Mutating a minibinder against a DUF4258 domain-containing protein

The target was a DUF4258 domain-containing protein from Bacillaceae.

Target sequence: MKCKNPKLCSKKHEKWKKNQRQFIPIGEREHELFLKYLEKKTAKLTIGKHSDKRQYQRLISTNDVNDIIKNGWVIERNFFPNDQSVSLVILGYTRTYRPIHVVCIVLNDDHWFVKTVYSPVSKEYKWANGYQDRICFCKDKEEDE

Starting binder sequence: SEAEVRKLLKKGRYQAWPIVKRAIREGASNEVTSAWMGKAMRYLDRADEERKRKGLSLEEFKRLKEEYLKIFEREVDEFLREFRRRQRRGGRR

Structure prediction before any mutation:
């Protein structure tokens, strides 16, 4: 386990749960709208060239990212006041049913920007409830979350 | 319509979660829990594929979805019986 401050993270987790009860439904509506455009093949999905790990990008194709967004659901929605941006974390599954998180910025109803794609298994200590609930909020030196 | 199919699939995911959460309450790991949710997704995918292949009506699709979810729940229940038995026999690892 690599949680550096379990007491602080526990407090943040309780706040996270309270906030996400309100925020996830908003993200679900944003996701549903995007899915309509995806089904009609009019959605624009821009994939960021630089994610935290290039290896993960190389292991997951654009088609895989589309499939994960299509068959997954919103597990987290954040609003960032400085950028006035909305991010969604989508938990989805590969064709072999392994869990993947796709972090997206909602640019428009029909246009999402994929910020990063990763497997939550690599950071087991950060997640609970089948990788749906964030339970550690510590920053790693190599990662800017 | 396809919009109604999407709603039924979303409802199916919501129905699968309480079933999978039983494993969480029994102490199952993220990996085990996630594998079961992935399997639920596979069952829902199968139902949708069968709907498309056979041209099922919305009502027929709804029944098929419910049948797959019952199979899924039965498999989870069998897993939990074995999981509890292992915990009583030797404790968890």
């Amino acid at each position: 386990m690599k949680c550096k401050n379990p007491k602080l993270c526990s407090k943040k987790h309780e706040k996270w749960k309270k906030n996400q009860r309100q925020f996830i439904p908003i993200g679900e509506r944003e996701h549903e709208l995007f899915l309509k455009y995806l089904e009609k093949k009019t959605a624009k999905l821009t994939i960021g060239k630089h994610s935290d790990k290039r290896q993960y990008q190389r292991l997951i194709s654009t088609n895989d990212v589309n499939d994960i967004i299509k068959n997954g659901w919103v597990i987290e929605r954040n609003f960032f006041p400085n950028d006035q941006s909305v991010s969604l974390v989508i938990l989805g599954y590969t064709r072999t049913y392994r869990p993947i998180h796709v972090v997206c910025i909602v640019l428009n109803d029909d246009h999402w920007f994929v910020k990063t794609v990763y497997s939550p298994v690599s950071k087991e200590y950060k997640w609970a409830n089948g990788y749906q609930d964030r339970i550690c909020f510590c920053k790693d030196k190599e990662e800017d979350e | 319509s396809e919009a109604e199919v999407r709603k039924l699939l979303k409802k199916g995911r919501y129905q699968a979660w309480p079933i999978v959460k039983r494993a969480i309450r029994e102490g199952a790991s993220n990996e085990v829990t996630s594998a079961w949710m992935g399997k639920a997704m596979r069952y829902l995918d199968r139902a949708d594929e069968e709907r498309k292949r056979k041209g099922l009506s919305l009502e027929e699709f709804k029944r098929l979805k419910e049948e797959y979810l019952k199979i899924f729940e039965r498999e989870v229940d069998e897993f939990l019986r074995e999981f509890r038995r292992r915990q009583r026999r030797g404790g968890r690892r």

Every structure and binding outcome here came from prediction, not measurement.

The first candidate carried p.Met37Arg in the binder's second helix, where methionine had rested against the target's Trp73 and Tyr93. Predicted binding was greatly reduced. The binder could no longer be placed reliably, probably because this aromatic patch suited a nonpolar side chain better than a charged one.

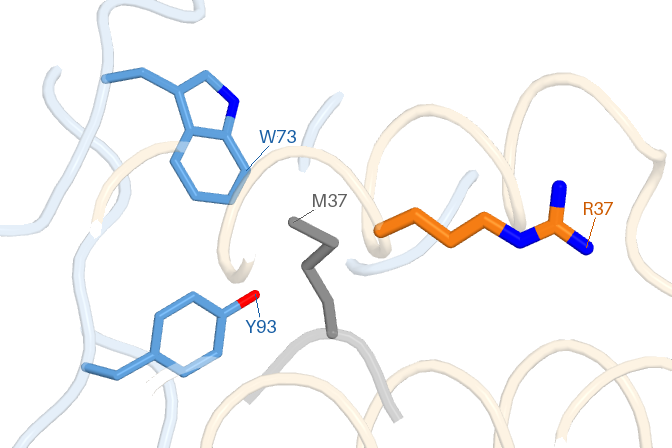
Mutation p.Met37Arg overlaid on the earlier pose, with the old side chain gray, the new one orange, and target Trp73 and Tyr93 blue. Only one of the repeated predictions is pictured each time, with dashes for its possible hydrogen bonds; the text follows the consensus of the predictions, so the two can differ.

In the first helix, p.Arg6His replaced an arginine that formed salt bridges with target Glu32 and Glu39 while lying near the like-charged Lys36. This reduced predicted binding. Histidine only grazed target Lys70 and, being shorter and mostly neutral, probably could not replace those bridges.

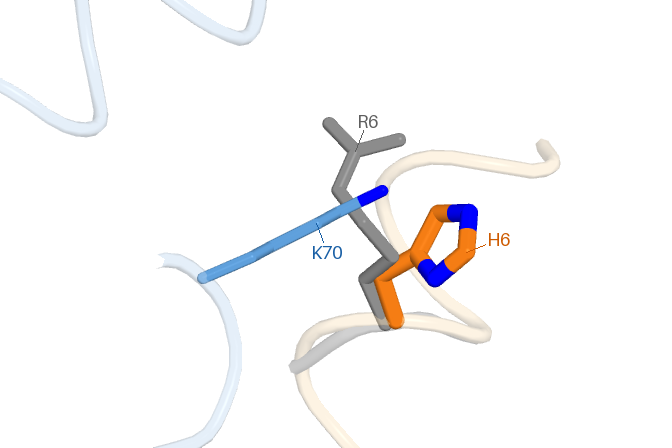
Mutation p.Arg6His near target Lys70, with the old binder overlaid on the new pose.

Next, p.Gly38Ala changed a second-helix glycine that scarcely reached target Tyr93 and Tyr97. Predicted binding improved greatly, and this became the working design. Alanine nestled against both tyrosines. Its methyl group probably filled a small gap, and alanine also favors a helix more than glycine does.

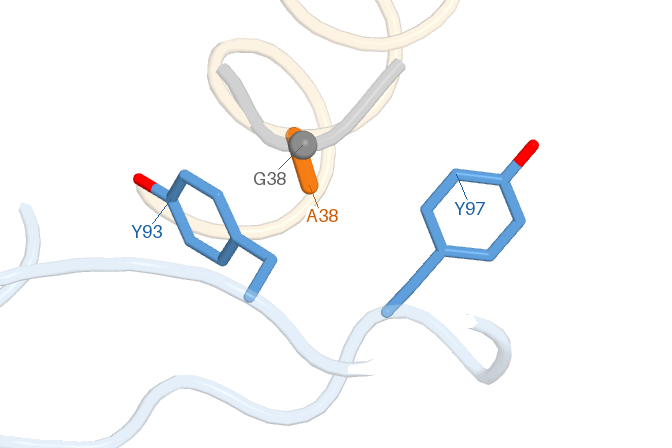
Mutation p.Gly38Ala beside target Tyr93 and Tyr97.

Another candidate combined p.Trp17Arg, p.Arg42Gln and p.Gly90Arg. The tryptophan had touched target Asn129, the arginine had lain against target Tyr97 near Arg95, and the loop glycine had no stable partner. Predicted binding was sharply reduced. Binder Arg17 met target Trp73 and Gln42 kept the tyrosine contact, but binder Lys10 lost its salt bridge to target Glu28. No single mutation could be blamed.

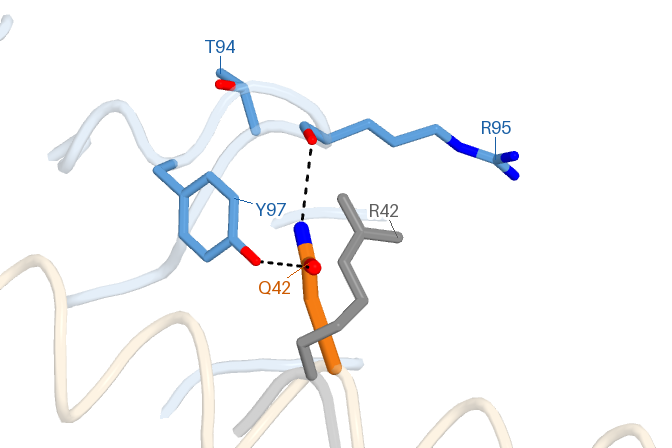
Mutation p.Arg42Gln with target Thr94, Arg95 and Tyr97.

With p.Tyr14Ala, alanine replaced a first-helix tyrosine that only brushed target Glu28. The result was a large reduction in predicted binding. Alanine made no lasting contact, and salt bridges from binder Arg6 to target Glu32 and binder Lys10 to target Glu28 disappeared. The ring may have helped position this helix.

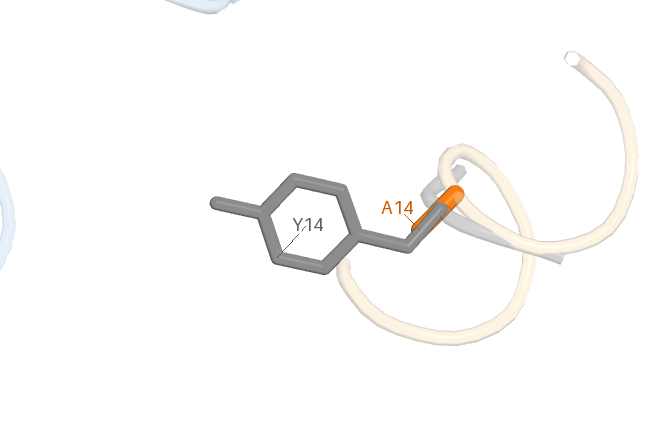
Mutation p.Tyr14Ala, with the old binder overlaid on the new pose and no target residue near enough to draw.

The mutations p.Arg6His, p.Thr33Gln and p.Ser34Val came together. On the target, the arginine had engaged Glu32, Glu39 and Leu35, the threonine Gly130, and the serine Tyr131. Predicted binding was much reduced, and the binder shifted. Histidine had no stable partner, glutamine skimmed target Asn129 and Gly130, and valine met target Pro99 and Tyr131. The missing salt bridges were plausibly part of the cost.

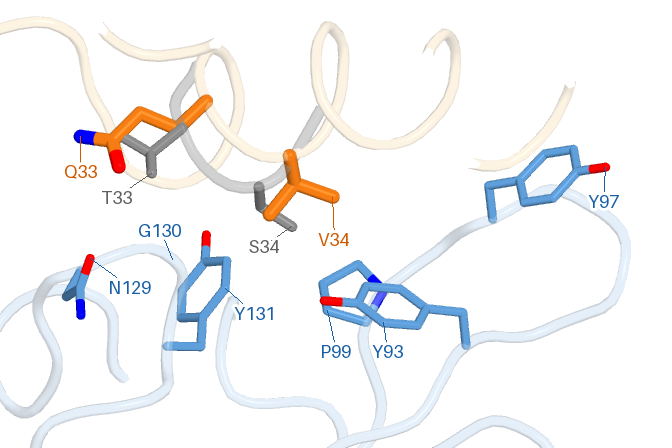
Mutations p.Ser34Val and p.Thr33Gln among target Tyr93, Tyr97, Pro99, Asn129, Gly130 and Tyr131.

The next candidate joined p.Ala3Trp, p.Arg6Gly and p.Met37Val. The alanine had grazed target Glu32, the arginine had bridged to target Glu32 and Glu39, and the methionine had covered target Trp73 and Tyr93. Predicted binding was strongly reduced. Tryptophan reached target Lys36 and Glu39, but glycine held nothing and valine kept only Tyr93. The lost contacts probably outweighed the new ones.

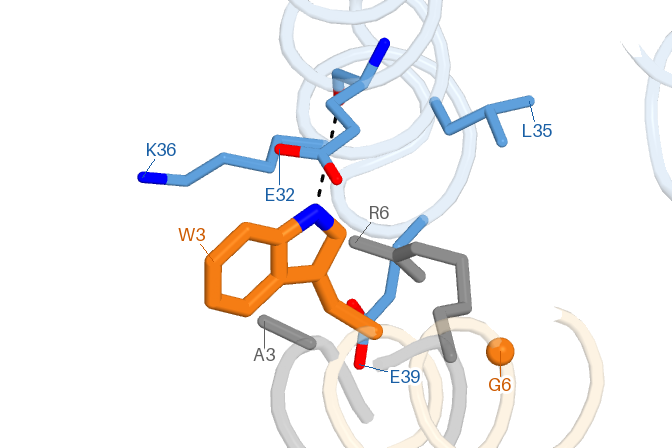
Mutations p.Ala3Trp and p.Arg6Gly with target Glu32, Leu35, Lys36 and Glu39.

In the second helix, p.Asn30Tyr, p.Met37Trp and p.Met41Phe were tried together. The asparagine had hydrogen-bonded to target Glu124 and the backbone of target Trp127, Asn129 and Gly130, while both methionines lay against target Trp73 and Tyr93. Predicted binding was greatly reduced, and no reliable arrangement emerged. The rigid rings may have crowded the interface or disrupted those hydrogen bonds, though their effects could not be separated.

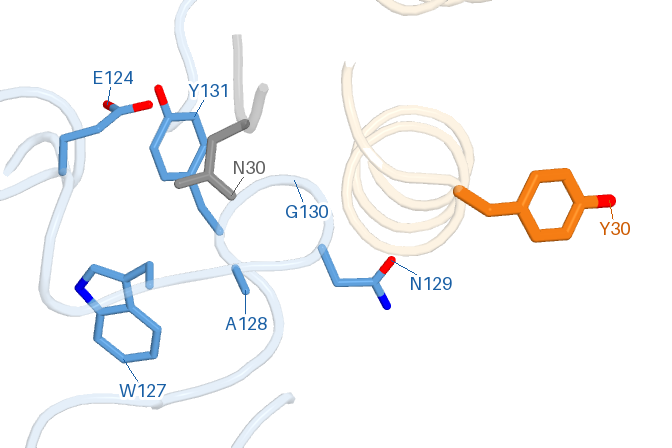
Mutation p.Asn30Tyr overlaid on the earlier pose, with target Glu124 and Trp127 through Tyr131.

On its own, p.Thr33Val exchanged a hydroxyl for a methyl group in a residue touching target Gly130. A large reduction in predicted binding followed. Valine kept that contact and added target Asn129, so the contacts did not explain the result.

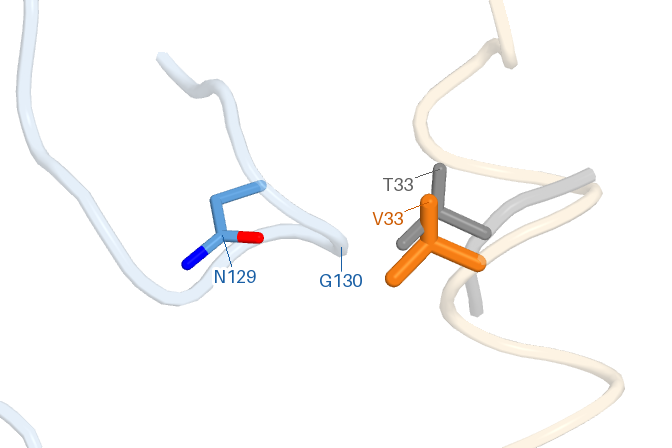
Mutation p.Thr33Val beside target Asn129 and Gly130.

Also tested alone, p.Trp17Arg replaced the first-helix tryptophan that leaned on target Asn129. Predicted binding was reduced. Arginine found no consistent partner, which suggested that in this setting nothing made up for the ring's packing.

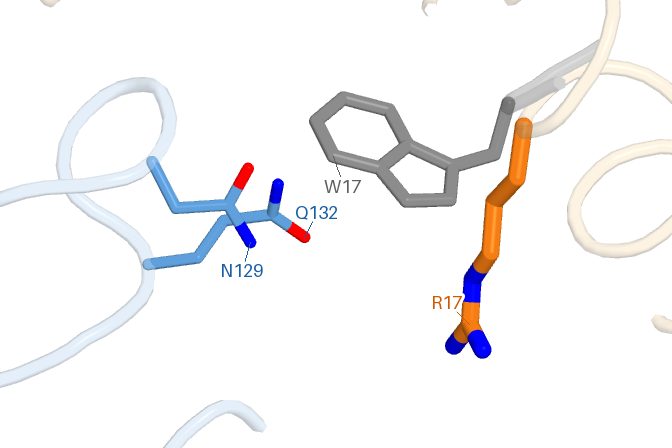
Mutation p.Trp17Arg with target Asn129 and Gln132.

A further candidate carried p.Thr33Leu, p.Lys39Leu and p.Met41Gln. The threonine had touched target Gly130, the lysine nothing consistently, and the methionine target Trp73 and Tyr93. Together they reduced predicted binding. Binder Leu33 met target Asn129 and Gly130, binder Leu39 stayed free, and the glutamine merely brushed target Asn71. Lost packing against the aromatic patch was one possible cause.

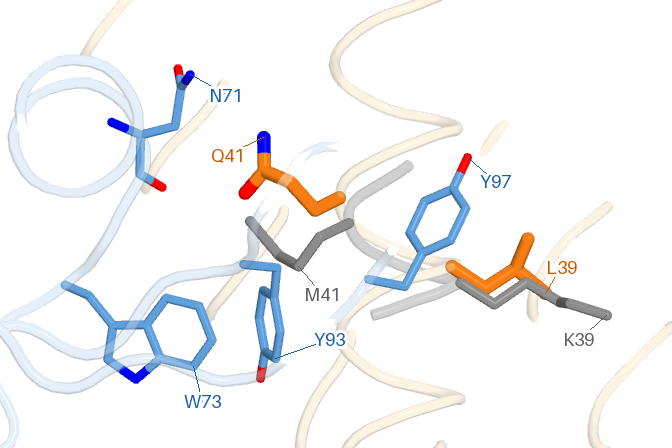
Mutations p.Met41Gln and p.Lys39Leu with target Asn71, Trp73, Tyr93 and Tyr97.

Then came p.Thr33Val, p.Ala38Gly and p.Arg42Gln. On the target, the threonine had contacted Gly130, the alanine Tyr93 and Tyr97, and the arginine Tyr97. Predicted binding was sharply reduced. Valine and glutamine kept those partners, while glycine hardly reached the tyrosines. Since p.Thr33Val alone had been very costly, the glycine was not necessarily responsible.

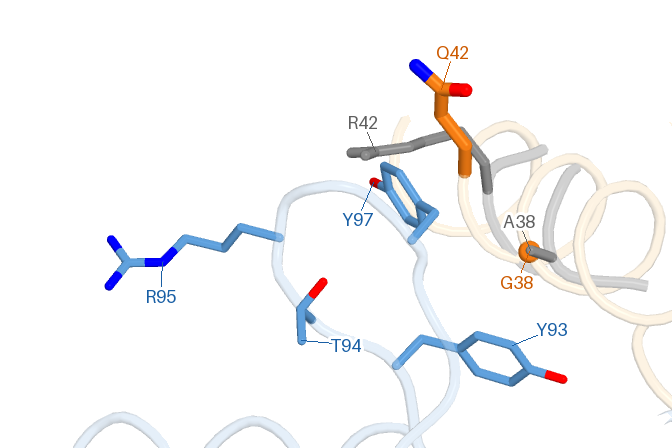
Mutations p.Arg42Gln and p.Ala38Gly with target Tyr93, Thr94, Arg95 and Tyr97.

The mutation p.Arg13Glu reversed the charge of a first-helix residue lying against target Trp73. It greatly reduced predicted binding, leaving the binder without a dependable placement. Glutamate probably suited the aromatic ring less well and may have been repelled by target Glu28.

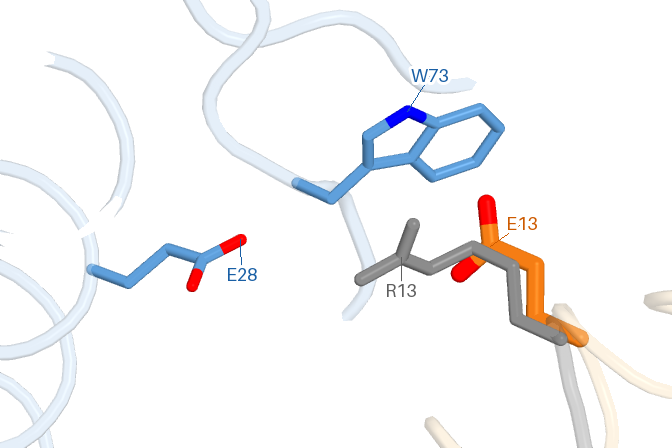
Mutation p.Arg13Glu overlaid on the earlier pose, with target Glu28 and Trp73.

In the second helix, p.Lys39Glu changed a lysine with no stable target contact. Predicted binding was much reduced. Glutamate had no partner either, so direct contacts offered no explanation, although altered overall charge might have mattered.

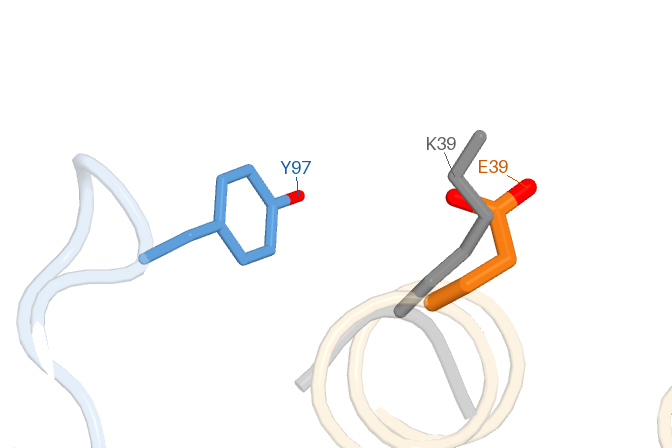
Mutation p.Lys39Glu with target Tyr97.

With p.Arg13Gly, glycine replaced the arginine resting on target Trp73. The reduction in predicted binding was large. Glycine made no lasting contact, and despite gains elsewhere, binder Arg6 lost target Glu32 and binder Trp17 lost target Asn129. Both substitutions at position 13 thus suggested that the arginine itself was useful.

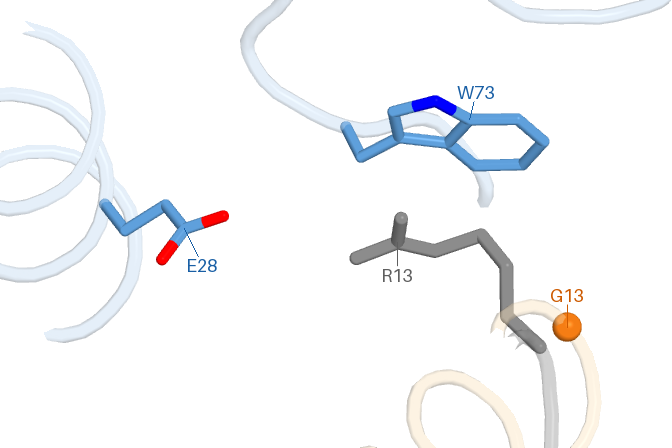
Mutation p.Arg13Gly with target Glu28 and Trp73.

Another candidate combined p.Trp17Arg, p.Ile24Ser and p.Thr33Val. The tryptophan had touched target Asn129, the first-helix isoleucine had no stable partner, and the threonine had touched target Gly130. Predicted binding improved, and all three joined p.Gly38Ala in the working design. The new arginine lay against target Trp73, serine against target Asn129, and valine against Asn129 and Gly130. Binder Lys10 also gained a salt bridge to target Glu32, and binder Arg13 a hydrogen bond to the backbone of target Asn71. Two of these mutations had been unfavorable alone, so the benefit probably depended on the combination. The serine was never tested separately.

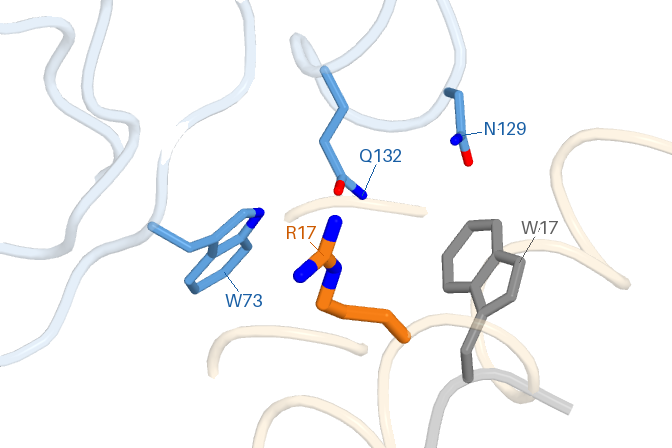
Mutation p.Trp17Arg with target Trp73, Asn129 and Gln132.

In this new background, p.Ala38Gly removed the methyl group that met target Tyr93 and Tyr97. Predicted binding was essentially unchanged, and the working design kept alanine. Glycine again only grazed the tyrosines, so the contacts did not reveal why the methyl group mattered less here.

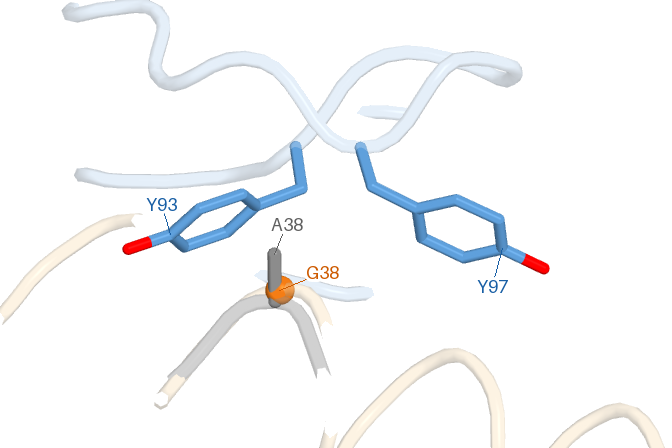
Mutation p.Ala38Gly beside target Tyr93 and Tyr97.

The best design overall carried p.Trp17Arg, p.Ile24Ser, p.Thr33Val and p.Gly38Ala. Its interface was modelled with confidence, and its predicted binding was greatly improved over the start.

Final binder sequence: SEAEVRKLLKKGRYQARPIVKRASREGASNEVVSAWMAKAMRYLDRADEERKRKGLSLEEFKRLKEEYLKIFEREVDEFLREFRRRQRRGGRR

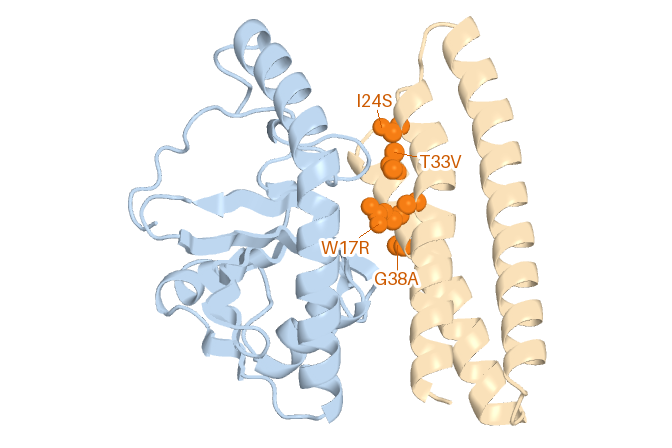
The final complex, with the target pale blue, the binder pale orange, and side chains that differ from the start as orange spheres.

Against this target, the predictions favored a positively charged first helix. Binder Arg6 and Lys10 paired with the acidic patch of target Glu28, Glu32 and Glu39, while binder Arg13 and Tyr14 hydrogen-bonded to target Asn71 and Glu28, respectively. On the second helix, they favored flexible, nonpolar Met37 and Met41 over the target's aromatic patch of Trp73, Tyr93 and Tyr97, along with a small Ala38 whose advantage depended on the background. Binder Ser34, Arg42 and Asp45 also contacted those tyrosines.

At the target loop from Trp127 to Tyr131, the favored designs kept binder Asn30 for backbone hydrogen bonds, although neither it nor Met41 was changed alone. Binder Arg17, Ser24 and Val33 were favored as a set. The predictions argued against introducing Arg17 or Val33 singly, placing arginine at binder position 37 or glutamate at 13 or 39, shortening Arg6, Arg13 or Tyr14, and putting aromatic rings at 30, 37 and 41 together.